# Editing a minibinder against 3-deoxy-manno-octulosonate cytidylyltransferase

The target was 3-deoxy-manno-octulosonate cytidylyltransferase from Gammaproteobacteria.

Target sequence: MENVHVVIPARYSSSRLPGKPLLKLNDKPMIWHVYQRAIESGYKSIMVATDHIDIAKEVKRFGGRAVLTSTDHESGTDRLAEAATIMGFGKDDIVVNLQGDEPLIPYELIKQVVELLVKDEEAGLATLCCEIRDQTSVFNPNVVKVVKASNGRALYFSRAPIPWNREDFGVDSAFSISSNSYFRHIGLYAYRVRSLKRIASLPMSNLEKHESLEQLRALESGMAIQVGVVDTAPPHGVDTLEDFTAIKKFFEEC

Starting minibinder: GRRRRLEELEELMLKILEVYLEHLEGEDLDEEDLEDYGELFLDQFEFVAEQFGFDEEELEEAEELKEAMKEMAEMLFERILRRRRRRR

All structures and binding outcomes here were computed, and none were measured.

## L12Y and D43E

Put simply, L12Y with D43E was predicted to make the binder stick much less tightly. On binder helix 1, Y12 spread beyond target I86 to T85 and G88. On helix 2, the longer E43 formed a salt bridge with target K60. However, binder L40 left target A56, and binder E22 lost its hydrogen bond to the backbone of target T71, possibly offsetting those gains. The starting design remained the current lead.

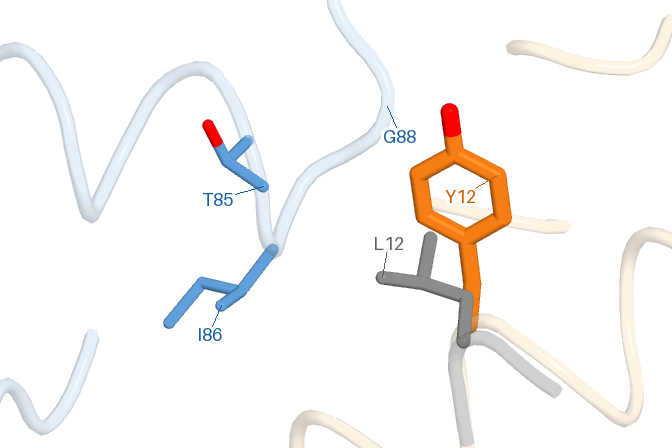
L12Y near target T85, I86 and G88, with the old side chain gray, the new one orange and target residues blue. Each close-up shows one of several predicted models, with close polar atoms joined by dashes; the text counts only contacts that most of the models share.

## E27V and V48A

Following E27V and V48A, the modelled complex was less stable. The loop residue V27 gave up glutamate's faint contact with target I53, while A48 on helix 2 still touched target M87. Binder F47 lost target F89, and binder Q44 moved its hydrogen bond from the backbone of target I86 to that of L68, suggesting that the helix had settled differently. Neither edit was kept.

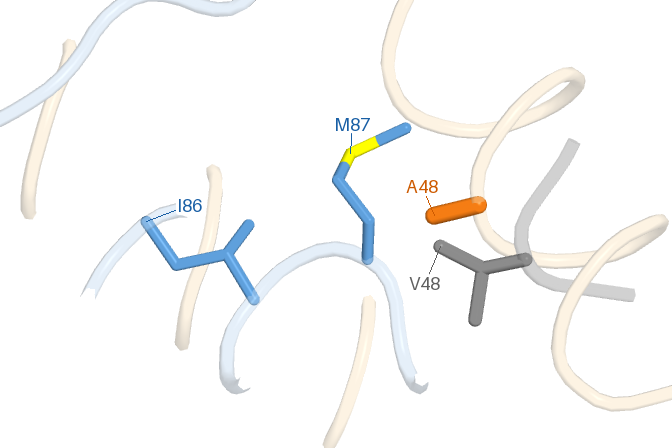
V48A beside target I86 and M87.

## V19L, D36A, F47M and F52M

The predicted effect of V19L, D36A, F47M and F52M on affinity was beneficial. On helix 1, L19 reached target S70 as well as T69. On helix 2, A36 traded a salt bridge with target K57 for packing against I53 and K57. Flexible binder M47 exchanged target F89 for V67, while position 52 stayed off the interface.

Binder E50 gained a salt bridge with target R65, and binder E22 lost both its hydrogen bonding to target T71 and its repulsive proximity to D72. Better nonpolar packing may have helped, though no edit was isolated. This variant became the current lead.

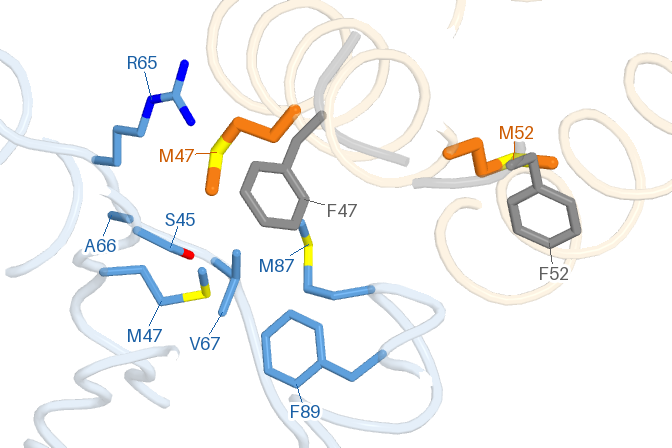
F47M and F52M, with target M47, R65, V67, M87 and F89.

## A36I, Y37L, L40I and D43E

A36I, Y37L, L40I and D43E, all on helix 2, were predicted to loosen binding greatly. Binder I36 lost target I53, L37 lost target L68, and I40 left target A66 and L68 while touching A56 and K60. Binder E43 merely preserved the salt bridge to target K60. Uncovering the hydrophobic L68 side chain was a plausible cost, and the edits were dropped.

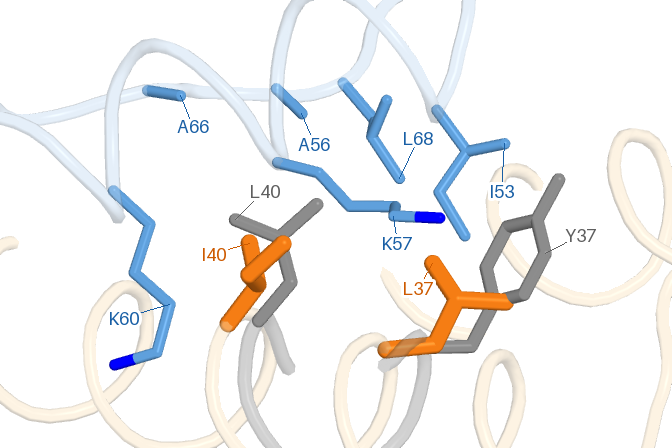
L40I and Y37L near target I53, A56, A66 and L68.

## L19W, L40G, V48A and E50K

Following L19W, L40G, V48A and E50K, the complex was predicted to be far less stable. No reliable binding pose emerged, so new contacts could not be assigned. Glycine removed the side chain that had met target A56, A66 and L68, and may have weakened helix 2. Lysine put a positive charge where binder E50 had paired with target R65. The current lead stood.

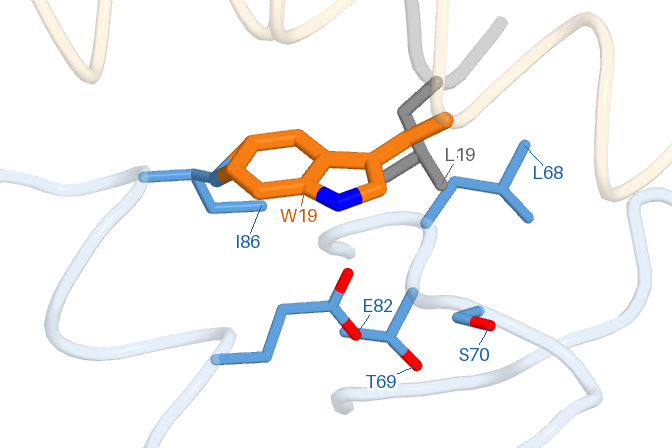
L19W with target T69, S70 and I86.

## A36M and V48W

The expected effect of A36M and V48W on affinity was strongly detrimental. On helix 2, M36 added target K60, and W48 added packing and a backbone hydrogen bond at target I86. Meanwhile, binder L12, L40 and Q44 lost target I86, A66 and V67, respectively. The bulkier side chains may have propped the binder away from the target's strand. Both were discarded.

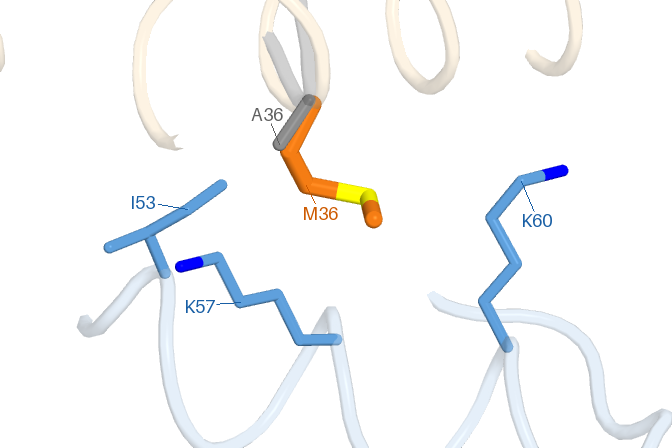
A36M beside target I53, K57 and K60.

## Y20M and Y37W

In the predictions, Y20M with Y37W made the binder stick less tightly. M20 on helix 1 still met target L68, and W37 on helix 2 still met target I53 and L68. Binder L40, though, lost target A66 and L68, so reshaping its neighbors may have disturbed a shared hydrophobic cluster. Both tyrosines were retained.

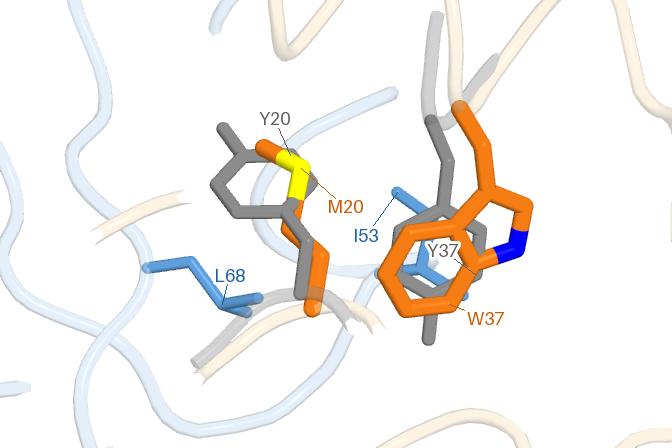
Y37W and Y20M around target I53 and L68.

## L12K and Q44M

Following L12K and Q44M, the modelled complex was more stable. On helix 1, K12 gave up leucine's contact with target I86 and only grazed G88. On helix 2, M44 kept glutamine's contact with target V67, where a nonpolar side chain plausibly fitted better than an amide.

Binder E39 gained target K60 and binder Q51 gained target M87, although binder L40 lost target A56 and binder M47 lost target M47 and V67. The contribution of each edit was unresolved, and both entered the current lead.

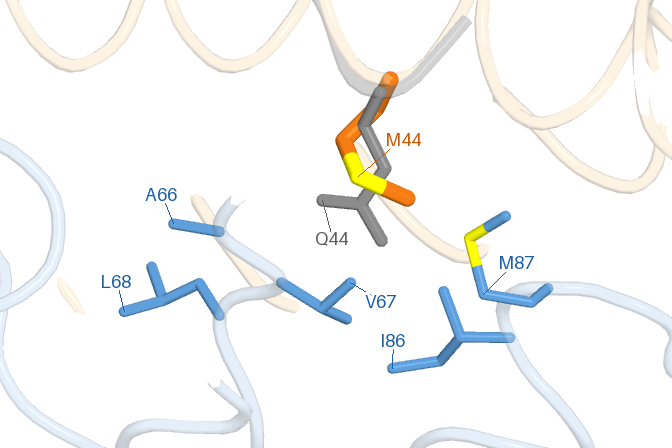
Q44M among target V67, L68, I86 and M87.

## H23F and L40I

The computed effect of H23F and L40I on affinity was strongly detrimental. On helix 1, H23 had touched target D51 and hydrogen-bonded to the backbone of T69. Phenylalanine lay against target L68, T69 and S70 but could not make that bond, a likely cost. Binder I40 exchanged target A66 for A56 and L68, and binder L19 slid from target T69 and S70 to I86. The edits were dropped.

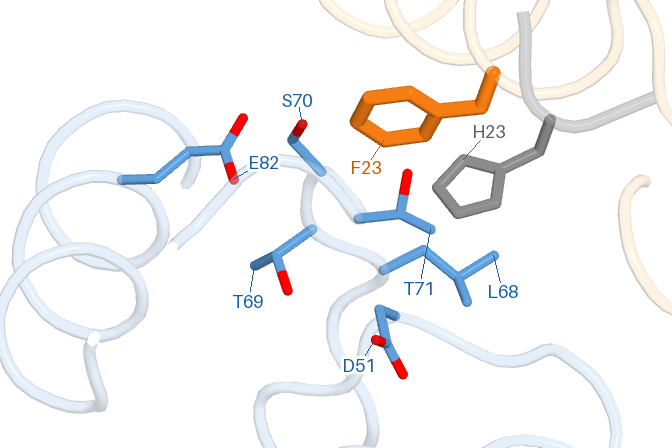
H23F near target D51, L68, T69 and S70.

## D33W and E39Y

Put simply, D33W with E39Y was predicted to weaken binding. On helix 2, W33 covered target H52, I53 and D54, removing repulsion from D54 but also a salt bridge with K57. Binder Y39 lost glutamate's contact with target K60. These target lysines may have favored acidic partners, and the current lead kept both acids.

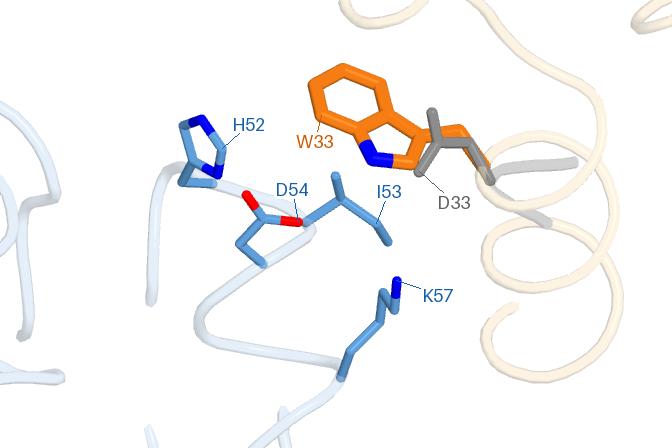
D33W beside target H52, I53, D54 and K57.

## V48A and Q51N

Following V48A and Q51N, the predicted complex was far less stable. On helix 2, A48 rested against target M87, which valine had only brushed. The shorter N51 kept target F89 but replaced packing against M87 with a hydrogen bond to its backbone. These modest changes did not explain so large a decline. Neither edit was kept.

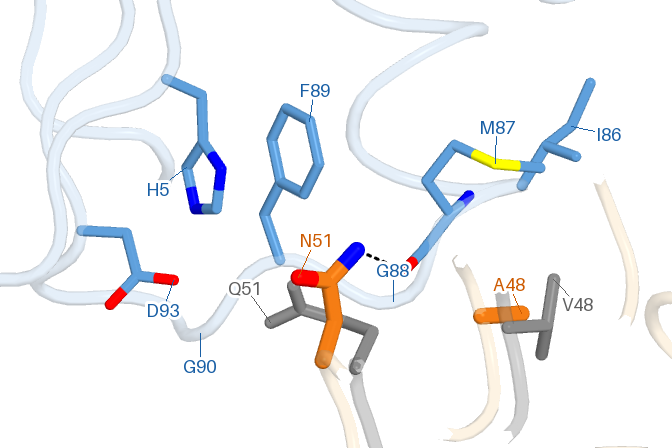
Q51N and V48A near target I86, M87 and F89.

## E39D and Q51R

The predicted effect of E39D and Q51R on affinity was detrimental. The shorter D39 on helix 2 scarcely reached target K60. Binder R51 gained a salt bridge with target D93 and a hydrogen bond to the backbone of G88, but left M87 and F89. Polar bonds in this loop may not have repaid the lost packing. The current lead was unchanged.

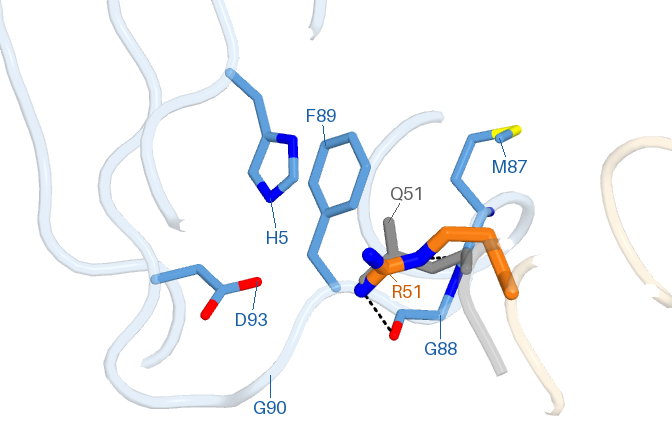
R51 from the Q51R edit, with target M87, G88, F89 and D93.

## K15M and V48A

K15M with V48A was predicted to make the binder stick much less tightly. Position 15 on helix 1 had no lasting target contact before or after. Binder A48 lost valine's light contact with target I86 and M87, and binder Q51 also left M87. Thinner coverage there may have contributed, but the contacts explained little. Both edits were discarded.

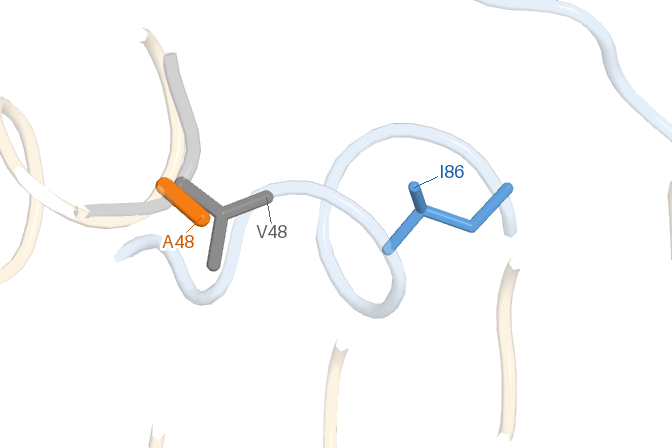
V48A near target I86.

## Y20P, E27A, D33P and M44F

Following Y20P, E27A, D33P and M44F, the complex was computed to be far less stable, with no dependable pose. Proline lacks the backbone NH that helices use for hydrogen bonding, so it may have distorted the binder where Y20 had met target L68 and D33 had paired with target K57. The effects of A27 in the loop and F44 near target V67 could not be separated. The current lead stood.

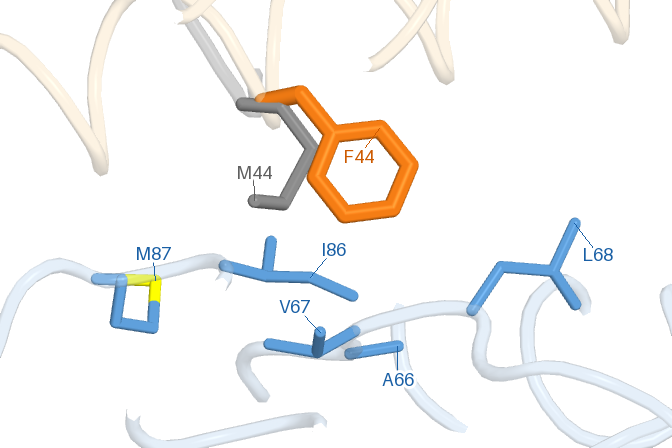
M44F near target V67, L68 and M87, with the variant laid onto the earlier design's pose.

## K12I and K15M

The expected effect of K12I and K15M on affinity was strongly detrimental. On helix 1, position 12 went from grazing target G88 to grazing I86, and position 15 stayed out of contact. The contacts offered no explanation, although losing the lysines could have altered the binder's own charge interactions. Both lysines stayed.

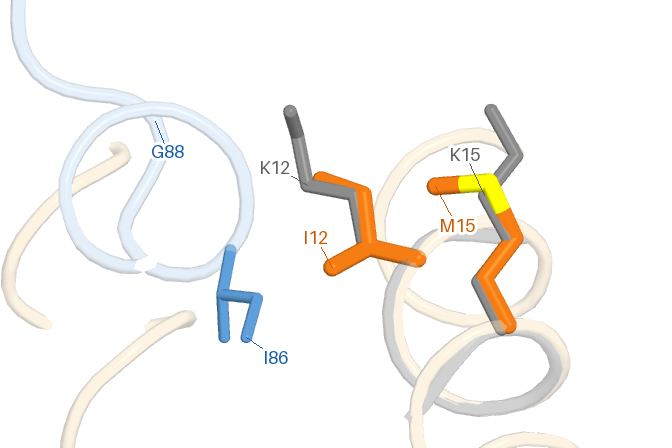
K12I and K15M with target I86 and G88.

## A36W and L40E

In the model, A36W with L40E made the binder stick far less tightly. On helix 2, W36 added target A56 and L68, while E40 abandoned target A66 for a salt bridge with K60. Binder H23 lost target L68 and binder M44 lost target V67. Bulk and charge together probably disrupted the hydrophobic center, and neither edit was kept.

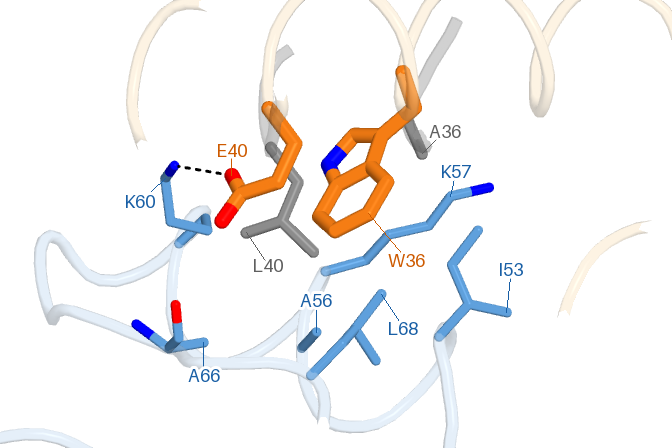
A36W and L40E among target I53, A56, K60, A66 and L68.

## L19I and Q51N

Following L19I and Q51N, the modelled complex was less stable. On helix 1, I19 touched target I86 instead of T69 and S70. On helix 2, N51 hydrogen-bonded to the backbone of target M87 and G88 but gave up packing against M87 and F89. Lost coverage of both target loops may have outweighed the new bonds. The edits were dropped.

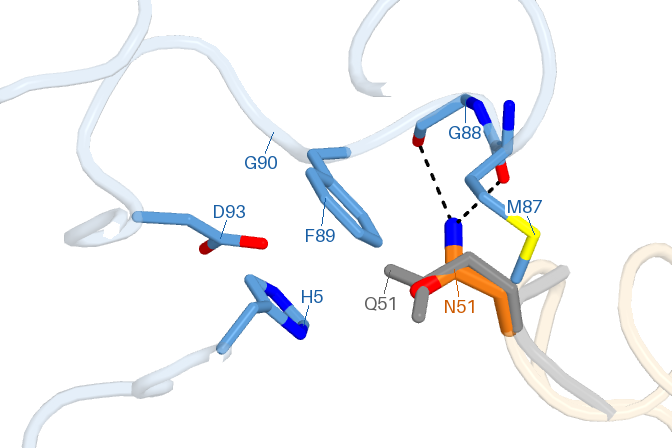
Q51N beside target M87, G88 and F89.

## What the target favored

The best design carried L12K, V19L, D36A, Q44M, F47M and F52M. It had a confidently modelled interface and was predicted to bind better than the starting design.

Final sequence: GRRRRLEELEEKMLKILELYLEHLEGEDLDEEDLEAYGELFLDMFEMVAEQMGFDEEELEEAEELKEAMKEMAEMLFERILRRRRRRR

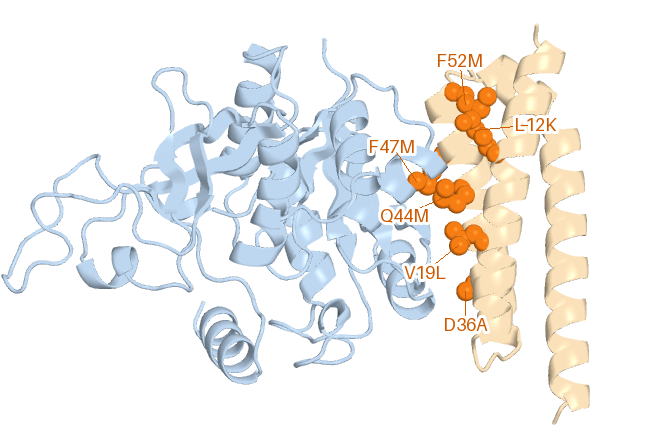
The final complex, with the target pale blue, the binder pale orange and side chains that differ from the start as orange spheres.

Because edits always came in groups, preferences at single positions remained inferences. The predictions favored a hydrophobic center, with binder Y20 and Y37 against target L68, L40 against A66, M44 against V67, M47 against M87 and I16 against I86. Binder position 36 did best with a small alanine beside target I53 and K57.

Around that center, they favored binder L19 along target T69 and S70, a hydrogen-bonding H23 at the T69 backbone, and Q51 long enough to lie against target M87 and F89. Acidic binder residues suited the target's basic rim: D33 faced K57, E39 and D43 faced K60, and E50 faced R65.

The predictions argued against helical prolines, added bulk at binder position 36, and replacing binder L40, V48 or K15. They also disfavored variants that gained peripheral salt bridges or hydrogen bonds while giving up existing packing.